# Mutating a minibinder against clathrin heavy chain 1-like

The target was a clathrin heavy chain 1-like protein from flowering plants (Mesangiospermae), and the sequence used may represent a single domain. Its binding site was a mostly helical patch of aliphatic and aromatic side chains with charged residues alongside.

Target sequence: MEAKLPDARPLINVCDRFGFVPDLTHYLYTNNMLRYIEGYVQKVNPGNAPLVVGQLLDDECPEDFIKGLILSVRSLLPVEPLVDECEKRNRLRLLTQFLEHLVSEGSQDVYVHNALGKIIIDSNNNPEHFLTTNPYYDSRVVGKYCEKRDPTLAVVAYRRGQCDDELINVTNKNSLFKLQARLQEWFQ

Starting minibinder, 94 residues: SERFFRLAIRLLERFFGSEPGPEAIEAIRNDPGNKERLLEAFQDLIDEYSARDDLSPAQQIALEIAILARLGVALGNPPQRFFDIAEDFLEANN

The predicted pose of the binder on its target:
């Protein structure tokens, strides 16, 4: 199916210029033109790699291809949009190796550490240790993330960041949840 | 689907209604929903315009819209933003 490689370059240029990057990706993927996807992100517009990844996730592309694509772009890849595309699809865990690599190279980028923190919280892989020892995450962002999953972890993050208003609010909400659960229990 | 089909026909008529082969355009109009015929029609227009080196700026834009239109036919469900761009082009060049 790759017999006409030069045929796709006008399509790629037009889609890149007009911003139809998810549609381009979907077309290339469903026609098994994976080399053109790699070429697009590596050579034409690495800054659009997050949109490419997002569409590949929607197309249920194998994770190994997506991970390879991310690593091939590496330093040119905009981290925050990439995290956003994966997080809104509940696929943040896909980025574990990439984010750990950035940290191993010394990254202090708040978006990197916020995303890694969210992955640790989701996997329940010693999240309190991360929250108390990592100085680089944003306590408000990660604390808010914890509220949806485990309010006690939110308390840990908010205390470390001295987020007094958020700490009071989550404590009050937690008390209300316990009361509502007890009432529901009694009226069954 | 129906809205996109009508837009695709309007684009074909606007681009090449008097020059590139009204018989081919009429065949597509008479067989609506023929995805393969639409793909061929847009590809023929793309091939013809791409072979020229004397395109005006307006013709270059028309070529680019034809490329996007062919993508829309291939995908079967083009994004809303494509409709906005194509309809603006049709209104500006009526």
């Amino acid at each position: 199916m790759e017999a006409k490689l030069p045929d796709a370059r006008p399509l790629i240029n037009v889609c890149d210029r007009f911003g139809f990057v998810p549609d381009l990706t979907h077309y290339l993927y469903t026609n098994n033109m994976l080399r053109y996807i790699e070429g697009y992100v590596q050579k034409v517009n690495p800054g659009n790699a997050p949109l490419v990844v997002g569409q590949l996730l929607d197309d249920e592309c194998p994770e190994d291809f997506i991970k390879g694509l991310i690593l091939s772009v590496r330093s040119l890849l905009p981290v925050e949009p990439l995290v956003d595309e994966c997080e809104k699809r509940n696929r943040l865990r896909l980025l574990t190796q990439f984010l750990e690599h950035l940290v191993s190279e010394g990254s202090q980028d708040v978006y990197v550490h916020n995303a890694l923190g969210k992955i640790i919280i989701d996997s329940n892989n010693n999240p309190e240790h991360f929250l108390t020892t990592n100085p680089y995450y944003d306590s408000r962002v990660v604390g808010k993330y914890c509220e949806k999953r485990d309010p006690t972890l939110a308390v840990v993050a908010y205390r470390r960041g001295q987020c007094d208003d958020e700490l009071i609010n989550v404590t009050n909400k937690n008390s209300l949840f316990k009361l509502q659960a007890r009432l529901q229990e009694w009226f069954q | 689907s129906e809205r996109f089909f009508r837009l695709a026909i309007r684009l074909l008529e606007r681009f090449f209604g008097s020059e590139p082969g009204p018989e081919a355009i009429e065949a597509i109009r008479n067989d609506p929903g023929n995805k393969e015929r639409l793909l061929e029609a847009f590809q023929d227009l793309i091939d013809e315009y791409s072979a020229r080196d004397d395109l005006s700026p307006a013709q270059q834009i028309a070529l680019e819209i034809a490329i996007l239109a062919r993508l829309g036919v291939a995908l079967g469900n083009p994004p809303q933003r494509f409709f906005d761009i194509a309809e603006d082009f049709l209104e500006a060049n009526n």

Helix 4 of the binder supplied most of the starting interface. Its I67, L68 and L71 covered target L11, V14, F18, F20 and Y27, while its E64 formed a salt bridge with target R17. All structures and binding effects here came from building and evaluating computer models, and none was measured.

## Q60K, L71F and L75I

The variant carrying Q60K, L71F and L75I ranked far lower than the starting design. Binder L71 had rested against target L11 and Y27, and L75 against target D23, H26 and Y27, while Q60 had no steady contact. The variant could not be placed reliably on the target. Reshaping the leucines may have spoiled the fit around Y27, but no mutation could be singled out.

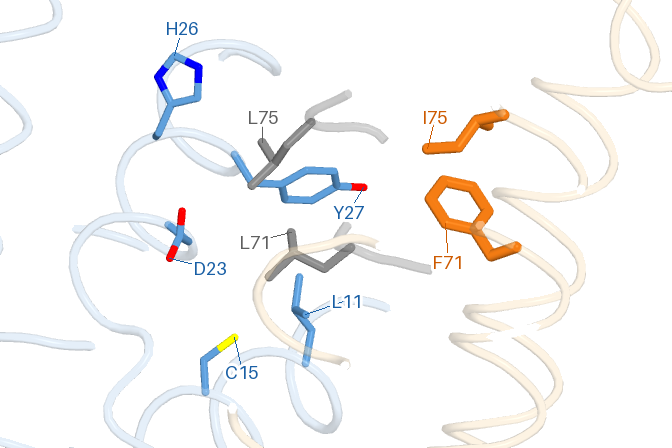
L71F and L75I overlaid on the earlier pose near target L11, C15, D23, H26 and Y27, with old side chains gray, new ones orange and target residues blue. Throughout, dashed lines are the polar contacts of just the one model drawn; the text goes by what most predictions agree on, which may be fewer bonds.

## P20K

P20K was predicted to bind better and became the current lead. This position in binder helix 2 made no consistent target contact as either proline or lysine, so contacts did not explain the gain. Removing a proline might have steadied the helix.

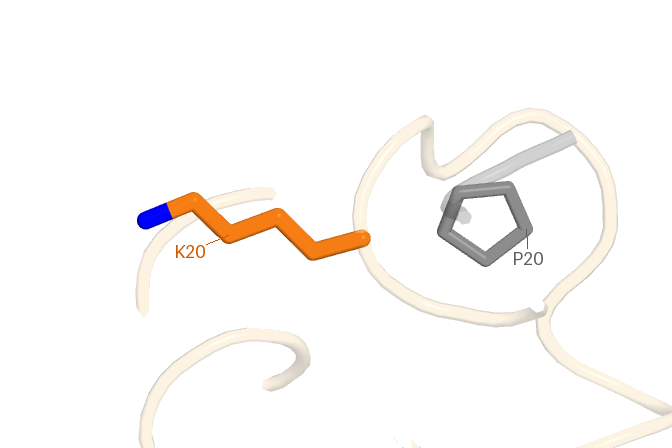
P20K, with the old binder laid onto the new pose and no target residue close enough to draw.

## R70E, L71Y and L75I

Together, R70E, L71Y and L75I brought a large predicted loss. Binder R70 had only grazed target P6 and Y27, whereas both leucines had packed against Y27. No dependable binding arrangement emerged afterward. An aromatic ring at 71 again accompanied isoleucine at 75, suggesting a poor fit, although the charge reversal could also have contributed.

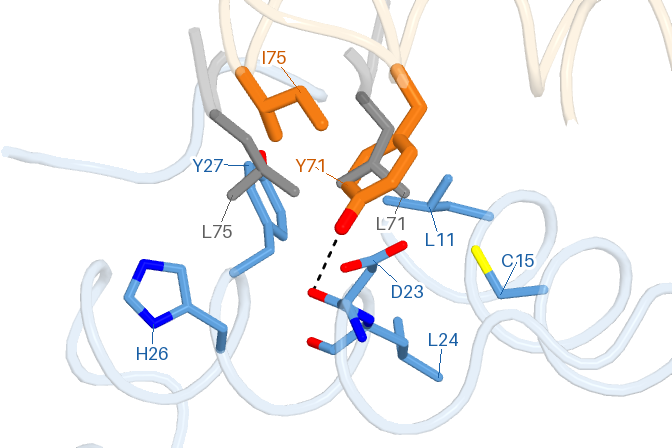
L71Y and L75I with target L11, C15, D23, L24, H26 and Y27.

## F82Y

With F82Y, the modelled interaction got weaker. In binder helix 5, tyrosine packed against target F20, which phenylalanine had only brushed in the current lead. Elsewhere, however, binder E64 lost contact with target F18, and binder P79 with target D23. Accommodating the hydroxyl may have shifted the binder slightly.

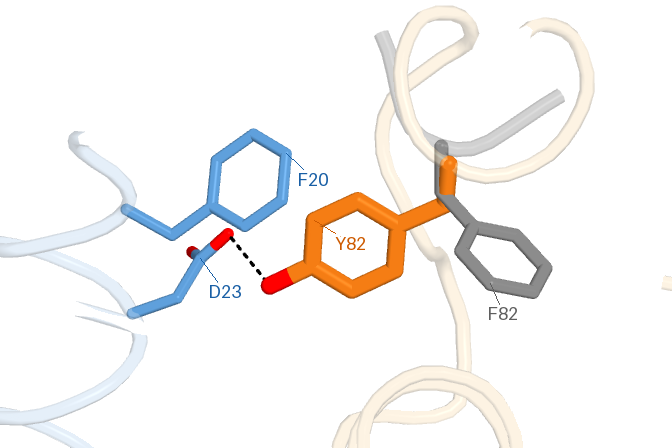
F82Y beside target F20 and D23.

## P22E, N34D and F83M

The combination of P22E, N34D and F83M ranked higher, and all three were carried forward. These binder positions, in helix 2, a loop and helix 5 respectively, had no steady target contact before or after. Binder Q43 did gain packing against target P6. The benefit therefore seemed indirect, and it could not be assigned to any one mutation.

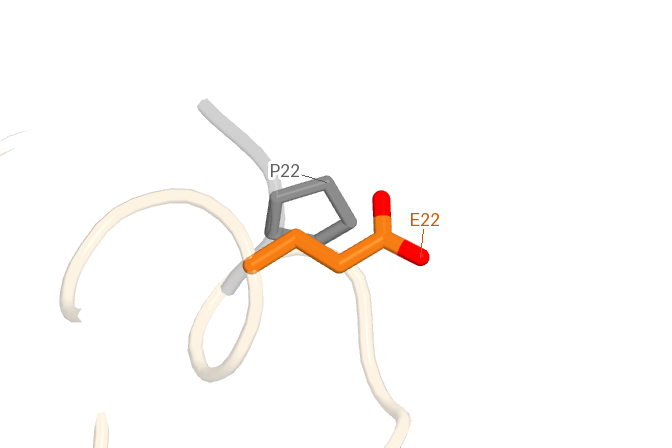
P22E, with no target residue near enough to show.

## G72F

G72F produced a predicted gain and joined the current lead. Glycine, lacking a side chain, had made no lasting contact from this spot in helix 4. Phenylalanine reached target F20 and D23, and binder L68 gained contact with target C15. The ring plausibly filled unused space, extending the nonpolar cover over F20.

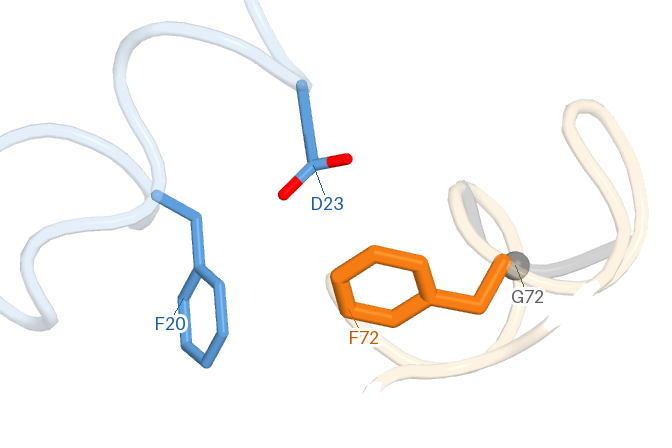
G72F beside target F20 and D23.

## E64V

The E64V variant was predicted to bind far worse. The helix 4 glutamate had lain against target V14 and F18 while pairing with target R17. With valine, no credible docking was found. Valine offered nonpolar surface but no negative charge, making the missing salt bridge a likely cause.

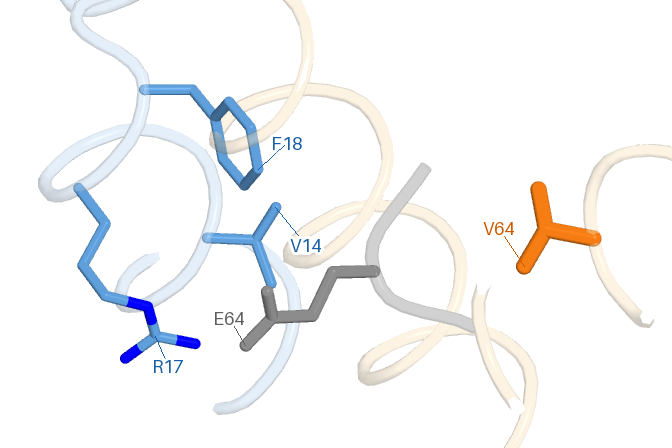
E64V overlaid on the earlier pose, with target V14, R17 and F18.

## R81K

R81K left the ranking about the same and was not adopted. From helix 5, arginine had hydrogen-bonded to the backbone of target F18 and G19 and leaned on target F20. Lysine, another long hydrogen-bond donor, reproduced those contacts.

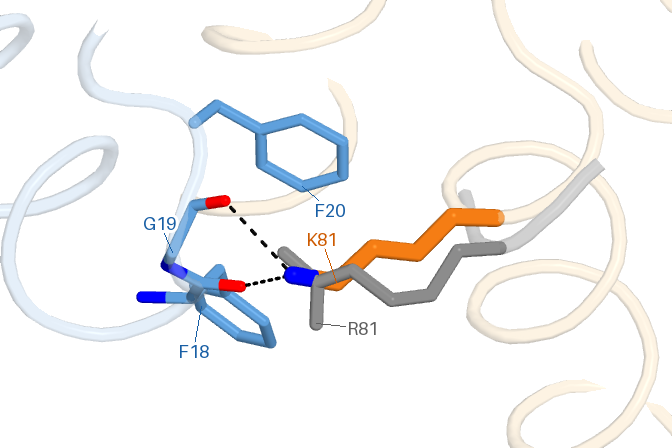
R81K with target F18, G19 and F20.

## I67M, L68K and I85T

Introducing I67M, L68K and I85T made the modelled interaction much weaker. Binder I67 had contacted target L11 and V14, L68 had nestled among target V14, C15, F18 and F20, and I85 had met the same two phenylalanines. The variant had no well-defined placement. Burying lysine's charge in that nonpolar cluster was probably costly, though its effect was not isolated.

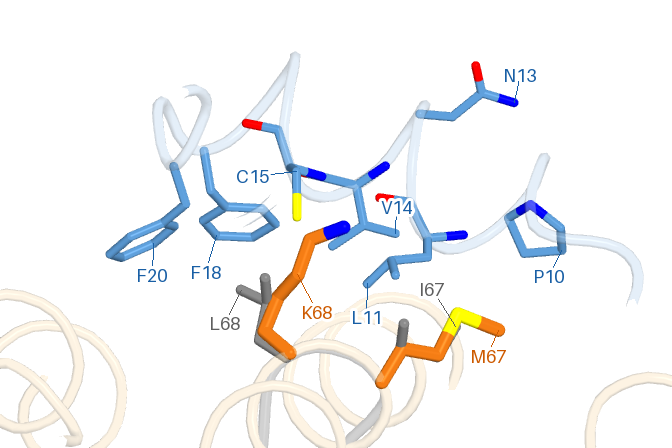
L68K and I67M overlaid on the earlier pose, with target P10, L11, N13, V14, C15, F18 and F20.

## E64L

E64L ranked far below the current lead. Leucine might in principle have replaced glutamate's packing against target V14 and F18, but it could not pair with target R17, and the binder's position became uncertain. As with valine, hydrophobic surface apparently could not substitute for the charge.

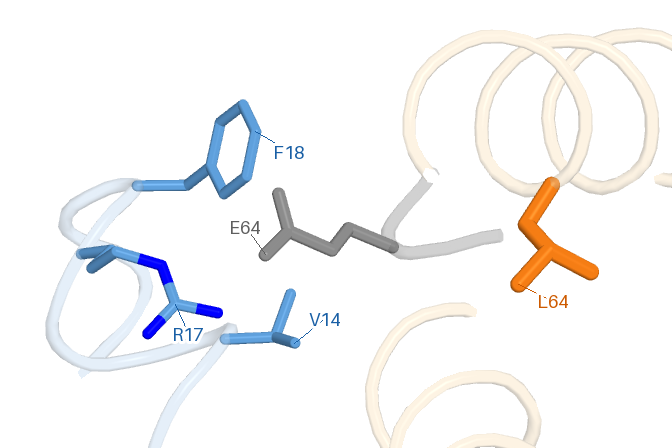
E64L overlaid on the earlier pose, with target V14, R17 and F18.

## R81E

Predicted binding was essentially unchanged by R81E, and the current lead kept its arginine. Glutamate gave up the hydrogen bonds to the backbone of target F18 and G19 but still lay against target F20. Evidently, neither those bonds nor the positive charge contributed much overall.

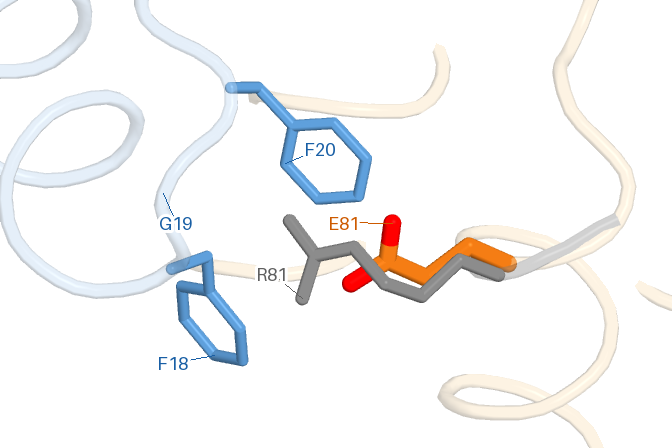
R81E with target F18, G19 and F20.

## E64D

The E64D variant ranked about level with the current lead and was not carried forward. Although shorter, aspartate preserved the packing against target V14 and F18 and the salt bridge to target R17. Set beside valine and leucine, it suggested that charge mattered more here than exact length.

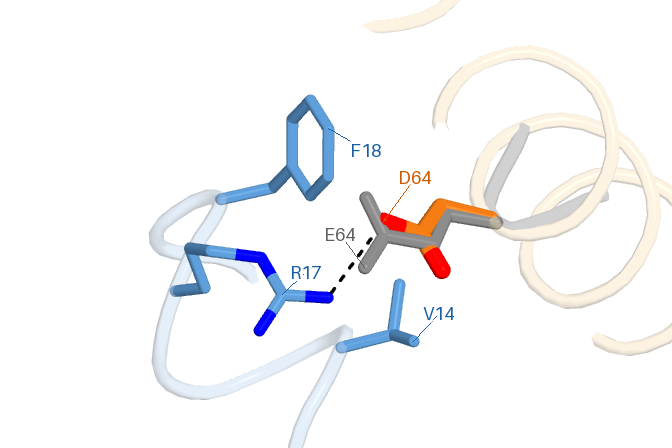
E64D with target V14, R17 and F18.

## E64T, L68Y and L75V

E64T, L68Y and L75V gave a large predicted loss. Threonine removed the partner for target R17, tyrosine added bulk where leucine had fitted among target V14, C15, F18 and F20, and valine shortened the reach toward target D23 and Y27. Any of these could have explained why no convincing complex was modelled.

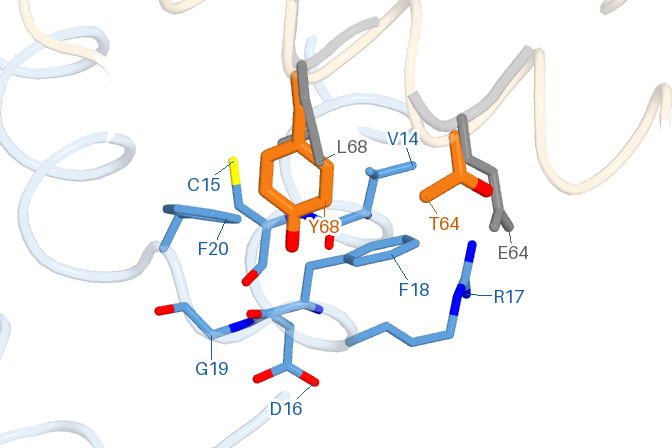
L68Y and E64T overlaid on the earlier pose, with target V14 through F20.

## F82M

F82M was predicted to bind worse. Methionine still touched target F20, as phenylalanine had, but binder L68 lost its contact with target C15. Both replacements at 82 thus maintained local packing while disturbing contacts elsewhere, hinting that phenylalanine's particular shape helped seat the binder.

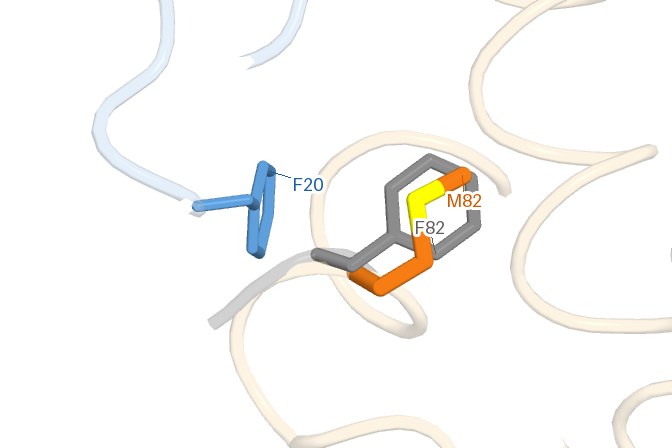
F82M beside target F20.

## E64M, L71K and L75N

With E64M, L71K and L75N, the modelled interaction became far weaker. The acid facing target R17 turned nonpolar, while the leucines against target Y27 turned charged or polar. No reliable bound structure resulted. The chemistry appeared mismatched at both places, though their contributions could not be separated.

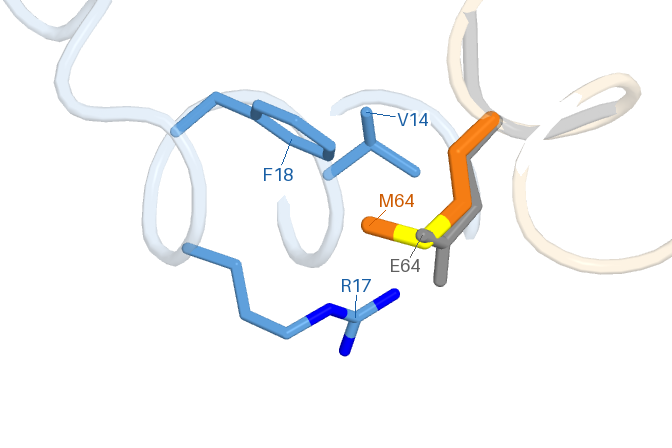
E64M overlaid on the earlier pose, with target V14, R17 and F18.

## F72Y, L75H and R81Y

The variant combining F72Y, L75H and R81Y ranked much lower. Binder residue 72 moved from target F20 and D23 to L5, and residue 75 from target D23 and Y27 to P6. Binder Y81 traded arginine's backbone hydrogen bonds for one to target E2, and packed against target E2, C15, F20 and D23.

Binder I67 gained target P10, but L68 lost target C15 and F18, and A74 lost target Y27. The interface appeared to have shifted, with the new contacts failing to compensate for the old.

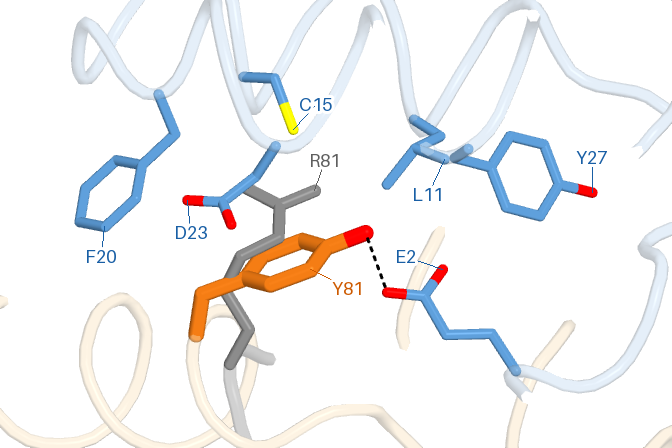
R81Y, with the old binder laid onto the new pose near target E2, L11, C15, F20, D23 and Y27.

## P20K, P22E, N34D, G72F and F83M together

The best design carried P20K, P22E, N34D, G72F and F83M. It was predicted to bind far better than the start, and its interface was modelled with confidence.

Final sequence: SERFFRLAIRLLERFFGSEKGEEAIEAIRNDPGDKERLLEAFQDLIDEYSARDDLSPAQQIALEIAILARLFVALGNPPQRFMDIAEDFLEANN

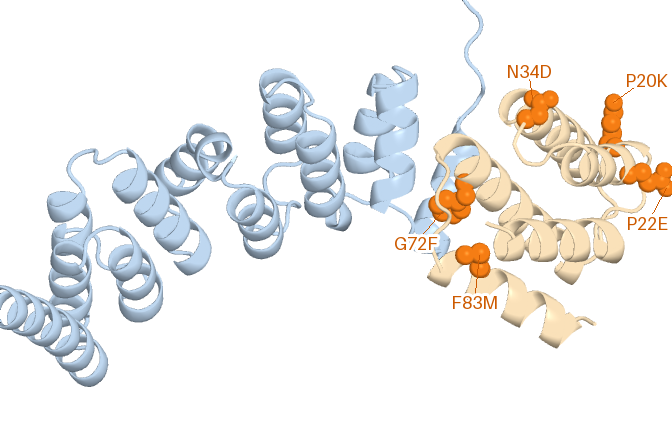
The final complex, with the target pale blue, the binder pale orange and side chains that differ from the start as orange spheres.

Against this target, the predictions favored a largely hydrophobic helix with an acid, glutamate or aspartate, at binder position 64 to meet target R17. They favored aliphatic residues at 67 and 68 over the patch around target V14, and leucines at 71 and 75 against target Y27, although these positions were changed only in combinations. Around target F20, they preferred phenylalanine at binder positions 72 and 82, with I85 alongside, while position 81 accepted long side chains of either charge. Away from the interface, both variants that replaced a helix 2 proline ranked higher.

The predictions argued against nonpolar replacements at 64, tyrosine or methionine at 82, and combinations that put charged, polar or bulky aromatic residues in place of the binder's interface leucines.